Interviewer: The target is a protein kinase from Streptococcus suis, possibly just one domain of it: MDQWMRDFEERQRHDELKQKMDAQTSAMNSQAIALQKQNNILQKEHERQIEKEFKDRIFQLRLHLAQVTDESQRFVIQQMLSEAEEDYENYQIKESKLRNVWQTQKDERYG

The starting design is a nanobody, numbered sequentially along its chain: QVQLQESGGGLVQPGGSLRLSCAASGTGFEYRSMGWYRQAPGKERELVASILSSGRTRYAESVEGRFTISRDNVKNTLYLQMNSLKPEDTAMYYCRDILATSWGQGTQVTVSS

This is the structural model for those sequences.
């Protein structure tokens, strides 16, 4: 094979391989972007469900308090409400810290 | 439906004090966990202080020792006593039930020399 012909063919194979690799890389990037969008949607739906569960529990406990007349039952429901509200506040603080990941502050503690 | 009205903001020099009020209408105020939040321009709203239905209080680290949250269940009013104010405390302040989905107009606090 002529030296010029061999060099020409080698360059053509190199260019063809690079073009295939670039196309594959572009396809992989497009798939990664699509997967990230789907993951973001599912994460937002999950967060919305979690927040709804906290709010529904608190709302139901407040409804029970409005209906209860027995003081022993009222005390128990008040304790359950306080715990549920604390849990929701802790969840909200955690989510706020995740949005501000470069801030280093701890959860606020109360006595 | 519970309605909330913030008041008591204003312009104050560094080191000064203000007391914010949040008047609530409706029933069941004593069983509500309430909070004060603030938002400086270009920043997200942040929890400043909360008081649970049990009476337990919490404070953001940046205000602990300077701010005091309290409530008056007879007047259906939430308070925030702000002492030793700093320019960093400049923000719109809001009160809210922990379950609320909306915000009121708030009350502006500006700390400037």
């Amino acid at each position: 094979m002529d030296q010029w012909m061999r060099d020409f063919e080698e360059r053509q194979r190199h260019d063809e391989l690079k073009q295939k690799m670039d196309a594959q890389t572009s396809a992989m990037n497009s798939q990664a972007i699509a997967l990230q969008k789907q993951n973001n949607i599912l994460q937002k739906e999950h967060e919305r469900q979690i927040e709804k569960e906290f709010k529904d529990r608190i709302f139901q406990l407040r409804l029970h308090l409005a209906q209860v007349t027995d003081e022993s039952q009222r005390f128990v429901i008040q304790q359950m409400l306080s715990e549920a509200e604390e849990d929701y506040e802790n969840y909200q603080i955690k989510e706020s810290k995740l949005r501000n990941v470069w801030q280093t502050q701890k959860d606020e503690r109360y006595g | 439906q519970v309605q909330l009205q913030e008041s008591g903001g204003g312009l104050v020099q560094p080191g000064g004090s203000l007391r914010l009020s949040c008047a609530a209408s409706g029933t069941g105020f004593e069983y509500r966990s309430m909070g004060w939040y603030r938002q400086a321009p270009g920043k997200e709203r942040e929890l400043v202080a909360s008081i649970l239905s049990s009476g337990r209080t919490r404070y953001a680290e940046s205000v602990e020792g300077r701010f005091t949250i309290s409530r008056d269940n007879v007047k259906n009013t939430l308070y925030l006593q702000m002492n030793s104010l700093k320019p960093e405390d400049t923000a719109m302040y809001y009160c809210r039930d922990i379950l609320a989905t909306s915000w009121g107009q708030g009350t502006q606090v500006t700390v400037s020399s």

How does it sit on the target?

Designer: It has no reliably predicted position. All structures and outcomes here are computed, and no experiment supports them.

Interviewer: The first candidate changes the binder's CDR1: glutamate 30 to asparagine and arginine 32 to tyrosine. What happens?

Designer: Predicted affinity rises, making this the current lead. A pose emerges with Tyr32 against target Arg62, while Asn30 finds no lasting partner. Removing a positive charge near that arginine may help, though the two replacements aren't separated.

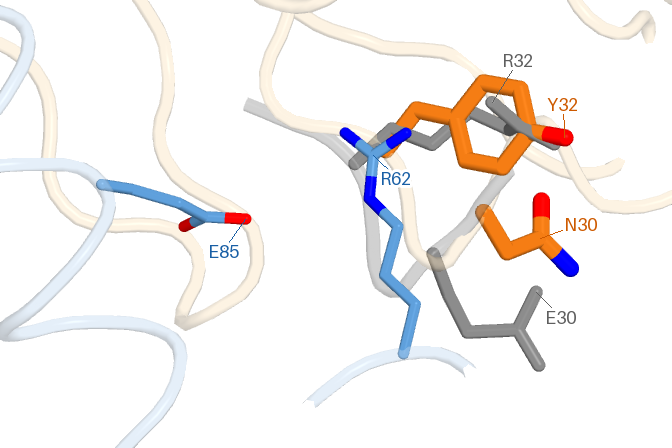
Arginine 32 to tyrosine and glutamate 30 to asparagine near target Arg62 and Glu85, with old side chains gray, new ones orange and target residues blue. The close-ups each come from a single predicted structure, whose polar contacts are dashed; the text counts only contacts that most of the models share.

Interviewer: What about serine 53 to glutamate in CDR2, with leucine 99 to alanine in CDR3?

Designer: Predicted affinity falls sharply, and the pose becomes uncertain. In the lead, binder Ser53 hydrogen-bonds to target Gln78 and Glu85, and binder Leu99 rests on target Lys55, Ile58, Phe59 and Arg62. Glutamate could repel Glu85, while alanine would cover less of that patch.

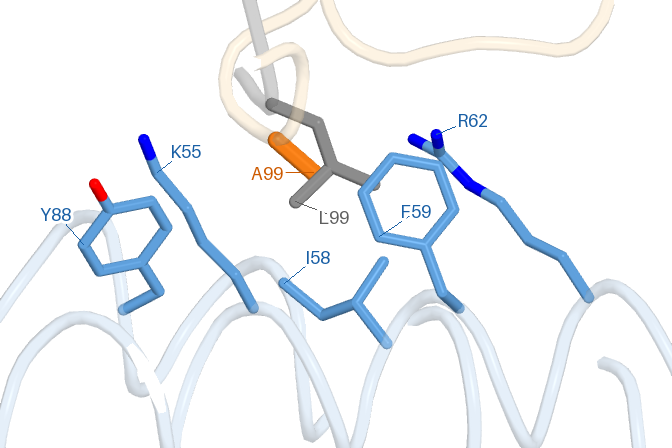
Leucine 99 to alanine beside target Lys55, Ile58, Phe59 and Arg62.

Interviewer: And serine 33 to tyrosine with serine 50 to histidine?

Designer: The modelled interaction gets weaker. Binder Tyr33 keeps serine's contact with target Glu85 and adds a hydrogen bond to target Gln92, but His50 only grazes target Glu89, which Ser50 hydrogen-bonds. The binder shifts, perhaps to fit the rings, losing salt bridges to target Glu86 and Arg99.

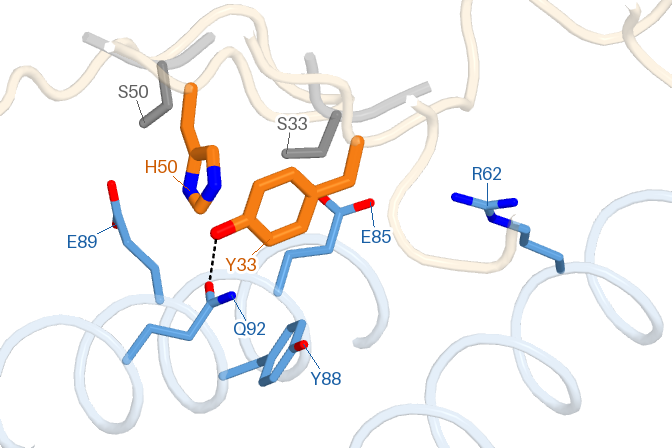
Serine 33 to tyrosine and serine 50 to histidine near target Glu85, Glu89 and Gln92.

Interviewer: Suppose we take serine 53 to arginine and serine 54 to glycine.

Designer: The predicted effect is strongly negative, with no dependable pose. Arginine may be too long for the binder's spot against target Leu81, and glycine lacks the hydroxyl that Ser54 offers target Ser82.

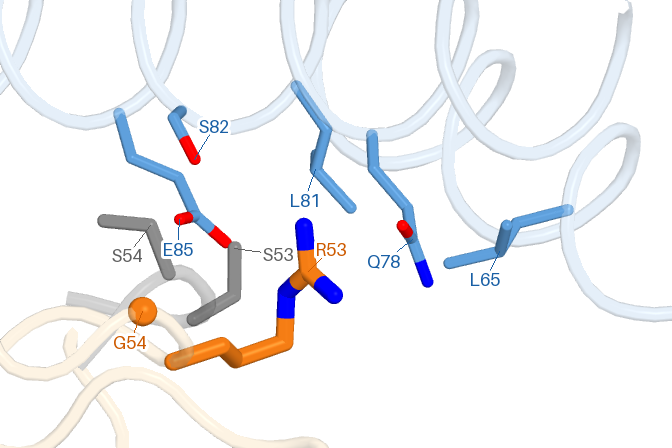
Serine 53 to arginine and serine 54 to glycine near target Leu81, Ser82 and Glu85.

Interviewer: How do serine 33 to isoleucine and serine 50 to proline fare?

Designer: Predicted affinity is much lower, and the model cannot place the binder. Isoleucine may crowd target Glu85. Proline cannot supply serine's hydrogen bond to target Glu89 and could distort the binder's strand.

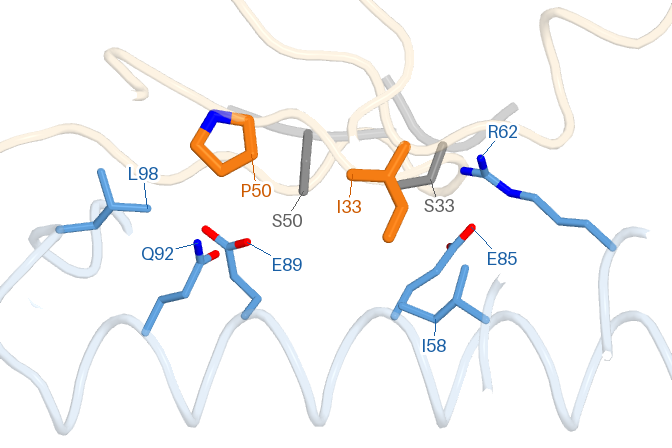
Serine 33 to isoleucine and serine 50 to proline near target Glu85 and Glu89.

Interviewer: Next is serine 53 to tyrosine with aspartate 97 to glutamine.

Designer: Predicted affinity decreases steeply, leaving no settled pose. Neutral glutamine cannot keep the salt bridge from binder Asp97 to target Arg62, and a ring at binder position 53 probably lacks room. Either could be responsible.

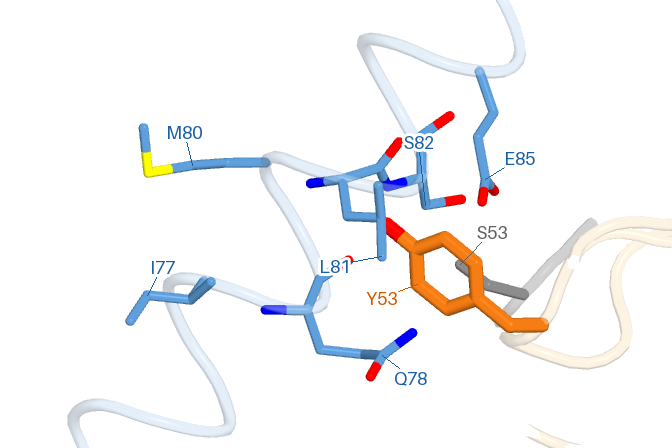
Serine 53 to tyrosine, overlaid on the lead's pose, near target Gln78, Leu81, Ser82 and Glu85.

Interviewer: What comes of serine 33 to glycine and serine 53 to threonine?

Designer: The modelled interaction gets stronger, and this becomes the current lead. Binder Gly33 hydrogen-bonds through its backbone to target Glu85, where serine only packs. Thr53 gives up the bond to target Gln78 but keeps its hold on target Leu81 and Glu85, and the backbones of binder residues 53 and 54 now bond to target Ser82. Together they seem to seat the loops more snugly on the helix.

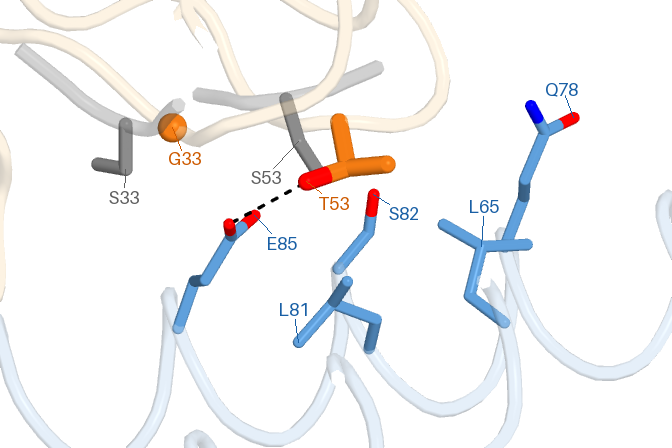
Serine 53 to threonine and serine 33 to glycine near target Leu81, Ser82 and Glu85.

Interviewer: On that background, tyrosine 31 to isoleucine and threonine 101 to aspartate?

Designer: Predicted affinity increases, so both replacements carry forward into a new lead. Binder Asp101 forms a salt bridge with target Lys55, which threonine merely brushes. Ile31 loses tyrosine's faint contacts, while neighboring Tyr32 gains target Leu81. The charge pair is a plausible cause, but it isn't isolated.

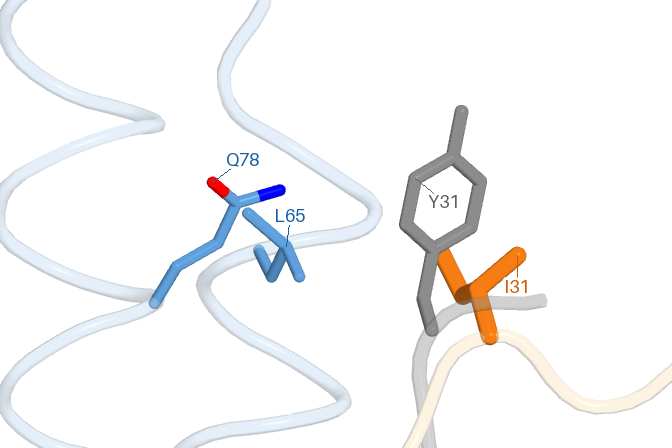
Tyrosine 31 to isoleucine near target Leu65 and Gln78.

Interviewer: Then tyrosine 32 to leucine with serine 54 to tyrosine?

Designer: The modelled interaction gets far weaker. Binder Leu32 keeps target Arg62 but loses Leu81. Tyr54 trades serine's bonds to target Ser82 for contacts with target Phe75, Gln78 and Gln79. These apparently don't compensate for what is lost.

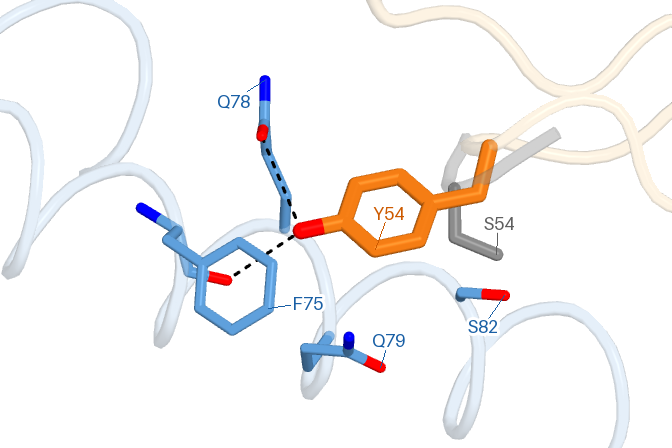
Serine 54 to tyrosine among target Phe75, Gln78, Gln79 and Ser82.

Interviewer: Phenylalanine 29 to alanine and threonine 57 to leucine?

Designer: Predicted affinity is about the same, and the lead stands. Neither binder position holds a stable contact with the target before or after.

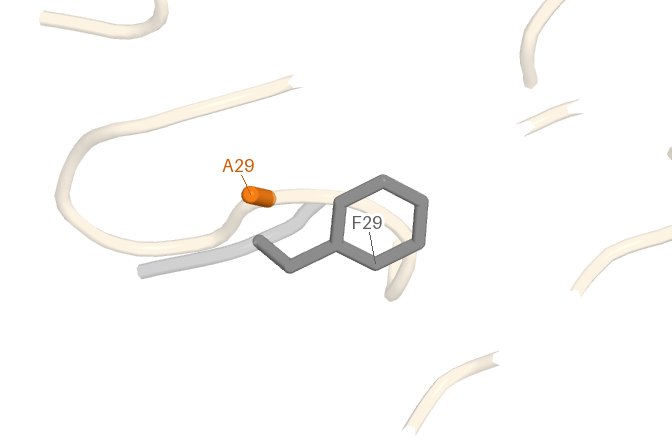
Phenylalanine 29 to alanine, with no target residue close enough to draw.

Interviewer: And phenylalanine 29 to alanine paired with alanine 100 to serine?

Designer: The predicted effect is neutral, so neither is kept. Binder residue 100 also lacks a steady partner, with or without a hydroxyl.

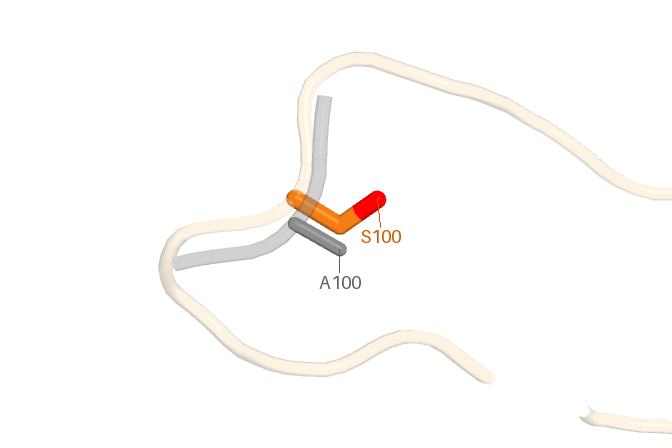
Alanine 100 to serine, with no target residue in drawing range.

Interviewer: What follows from threonine 53 to lysine and aspartate 97 to glutamate?

Designer: Predicted affinity falls a long way, and no clear pose remains. Lysine could complement target Glu85 in charge, but probably cannot fit where binder Thr53 does. Glutamate keeps its charge, though its extra length might misalign the bridge to target Arg62.

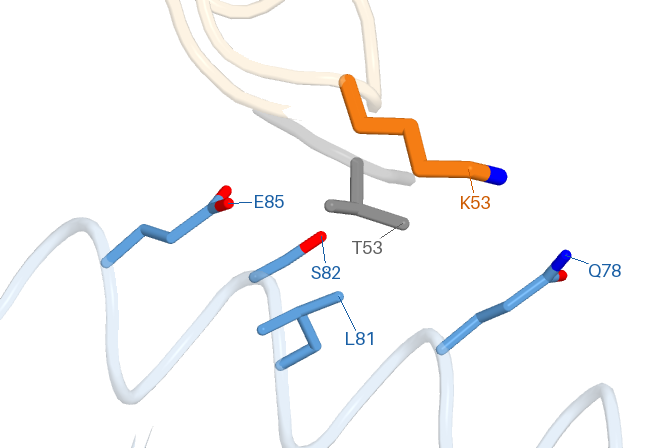
Threonine 53 to lysine near target Gln78, Leu81, Ser82 and Glu85.

Interviewer: Consider serine 50 to aspartate with leucine 52 to isoleucine.

Designer: The predicted effect is heavily negative, and the placement turns unreliable. Aspartate would put a like charge beside target Glu89, serine's hydrogen-bond partner. Isoleucine's branching might also disturb the fit of binder residue 52 against target Ser82.

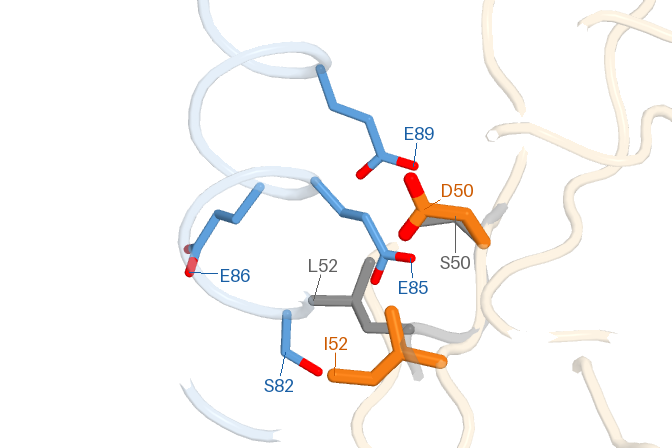
Leucine 52 to isoleucine and serine 50 to aspartate, overlaid on the lead's pose, near target Ser82 and Glu89.

Interviewer: How about leucine 52 to proline with alanine 100 to serine?

Designer: Predicted affinity is lower. Binder Pro52 still touches target Ser82, but Thr53 loses its backbone bond there and its packing on target Gln78. Ser100 stays uninvolved and appears harmless in the earlier pairing, so proline reshaping CDR2 is the likelier cause.

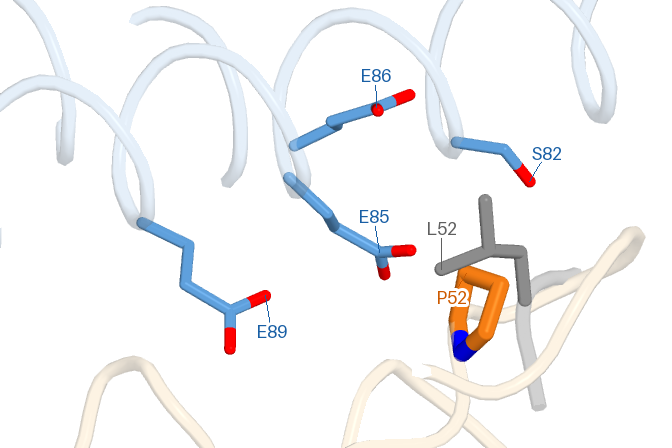
Leucine 52 to proline near target Ser82, Glu85 and Glu86.

Interviewer: Serine 54 to aspartate and arginine 58 to tryptophan?

Designer: Predicted affinity decreases greatly, with no trustworthy pose. Binder Arg58 forms salt bridges with target Glu86 and Glu89 and a hydrogen bond with target Asn90. Tryptophan cannot reproduce that network, and aspartate adds negative charge near an acidic surface.

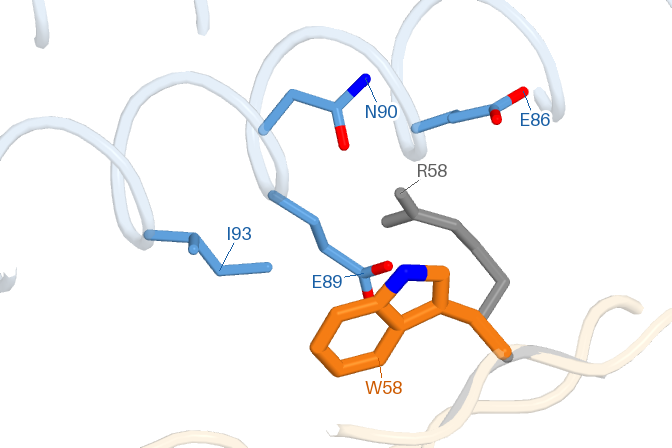
Arginine 58 to tryptophan, overlaid on the lead's pose, near target Glu86, Glu89 and Asn90.

Interviewer: What do serine 54 to alanine and leucine 99 to isoleucine do?

Designer: Predicted affinity hardly moves, and the lead stays. Binder Ala54 keeps the backbone bond to target Ser82, suggesting the hydroxyl is dispensable. Ile99 covers much of leucine's patch, exchanging target Phe59 for Tyr88 and adding a backbone bond to target Lys55.

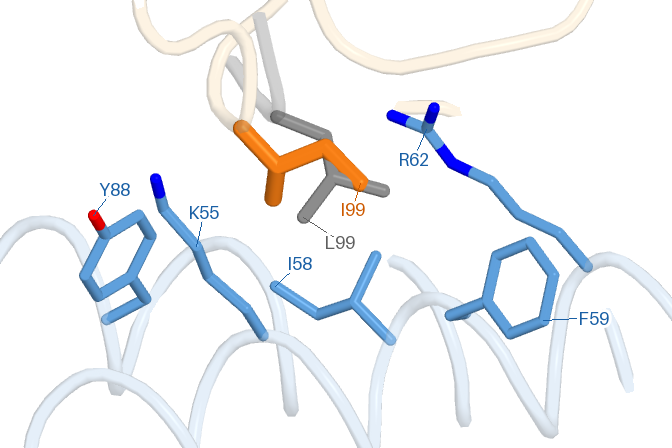
Leucine 99 to isoleucine among target Lys55, Ile58, Phe59, Arg62 and Tyr88.

Interviewer: And leucine 52 to asparagine with aspartate 101 to tyrosine?

Designer: The modelled interaction gets weaker. Binder Asn52 gains a hydrogen bond to target Glu86, but binder Arg58 loses its bridge to that residue, perhaps through competition. Thr53 loses its backbone bond to target Ser82, and Tyr101 only leans on target Lys55, without aspartate's salt bridge.

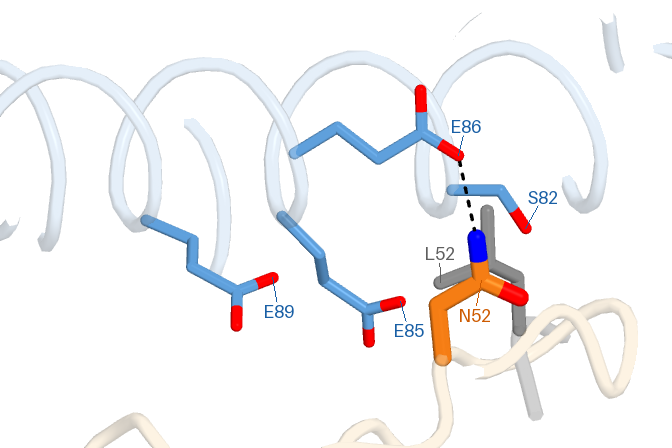
Leucine 52 to asparagine near target Ser82, Glu85 and Glu86.

Interviewer: What about arginine 58 to asparagine and isoleucine 98 to proline?

Designer: Predicted affinity is essentially unchanged, so the lead remains. Binder Asn58 reaches target Glu86 and Glu89 with hydrogen bonds instead of salt bridges. Pro98 keeps target Tyr88 but loses Glu85 and Glu89, and the bridge from binder Asp101 disappears. The contacts don't explain why these losses cost so little.

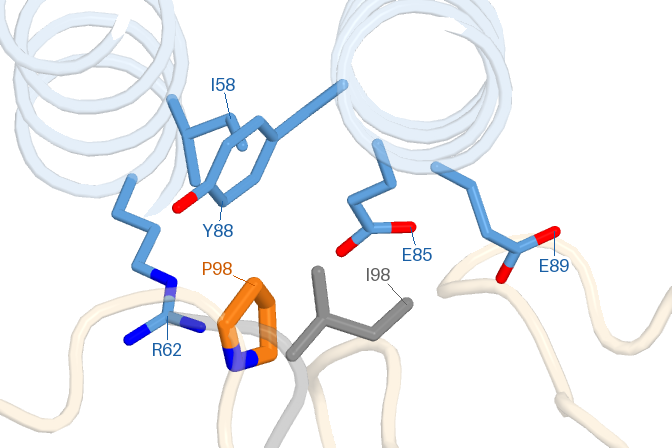
Isoleucine 98 to proline near target Glu85, Tyr88 and Glu89.

Interviewer: Which design comes out best overall?

Designer: The one carrying Asn30, Ile31, Tyr32, Gly33, Thr53 and Asp101. Its predicted affinity is far higher than the start's, though confidence in the interface is only moderate. Its sequence is: QVQLQESGGGLVQPGGSLRLSCAASGTGFNIYGMGWYRQAPGKERELVASILTSGRTRYAESVEGRFTISRDNVKNTLYLQMNSLKPEDTAMYYCRDILADSWGQGTQVTVSS

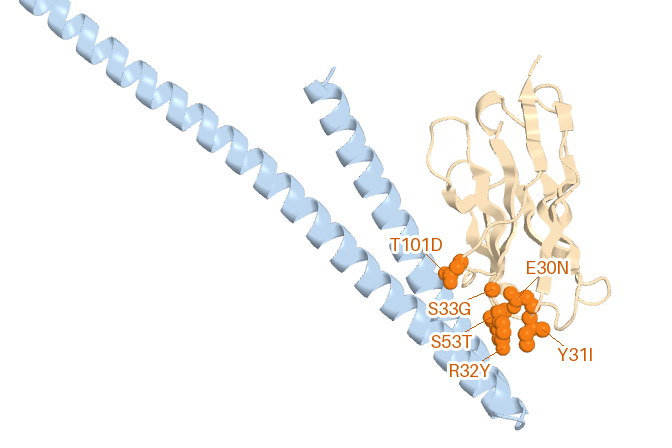
The whole final complex, with the target pale blue, the binder pale orange and side chains that differ from the start as orange spheres.

Interviewer: So what does this target want from a binder?

Designer: The predictions favor small residues against its helix: glycine at binder position 33 and threonine at 53 by target Glu85, serine at 50 by target Glu89, and serine or alanine at 54 with leucine at 52 by target Ser82. They also favor binder Tyr32 across target Arg62 and Leu81, and leucine or isoleucine at binder position 99 on the patch around target Ile58.

Polar partners complete the modelled interface. Binder Arg56 and a hydrogen-bond donor at 58, arginine or asparagine, meet the target's glutamates. Binder Asp97 pairs with target Arg62, and Asp101 with target Lys55, though that bridge seems expendable.

The predictions argue against bulk at binder positions 33, 50, 53 and 54, acids facing the target's glutamates, and proline at 50 or 52. Because replacements come in pairs, each of these single-position preferences remains an inference.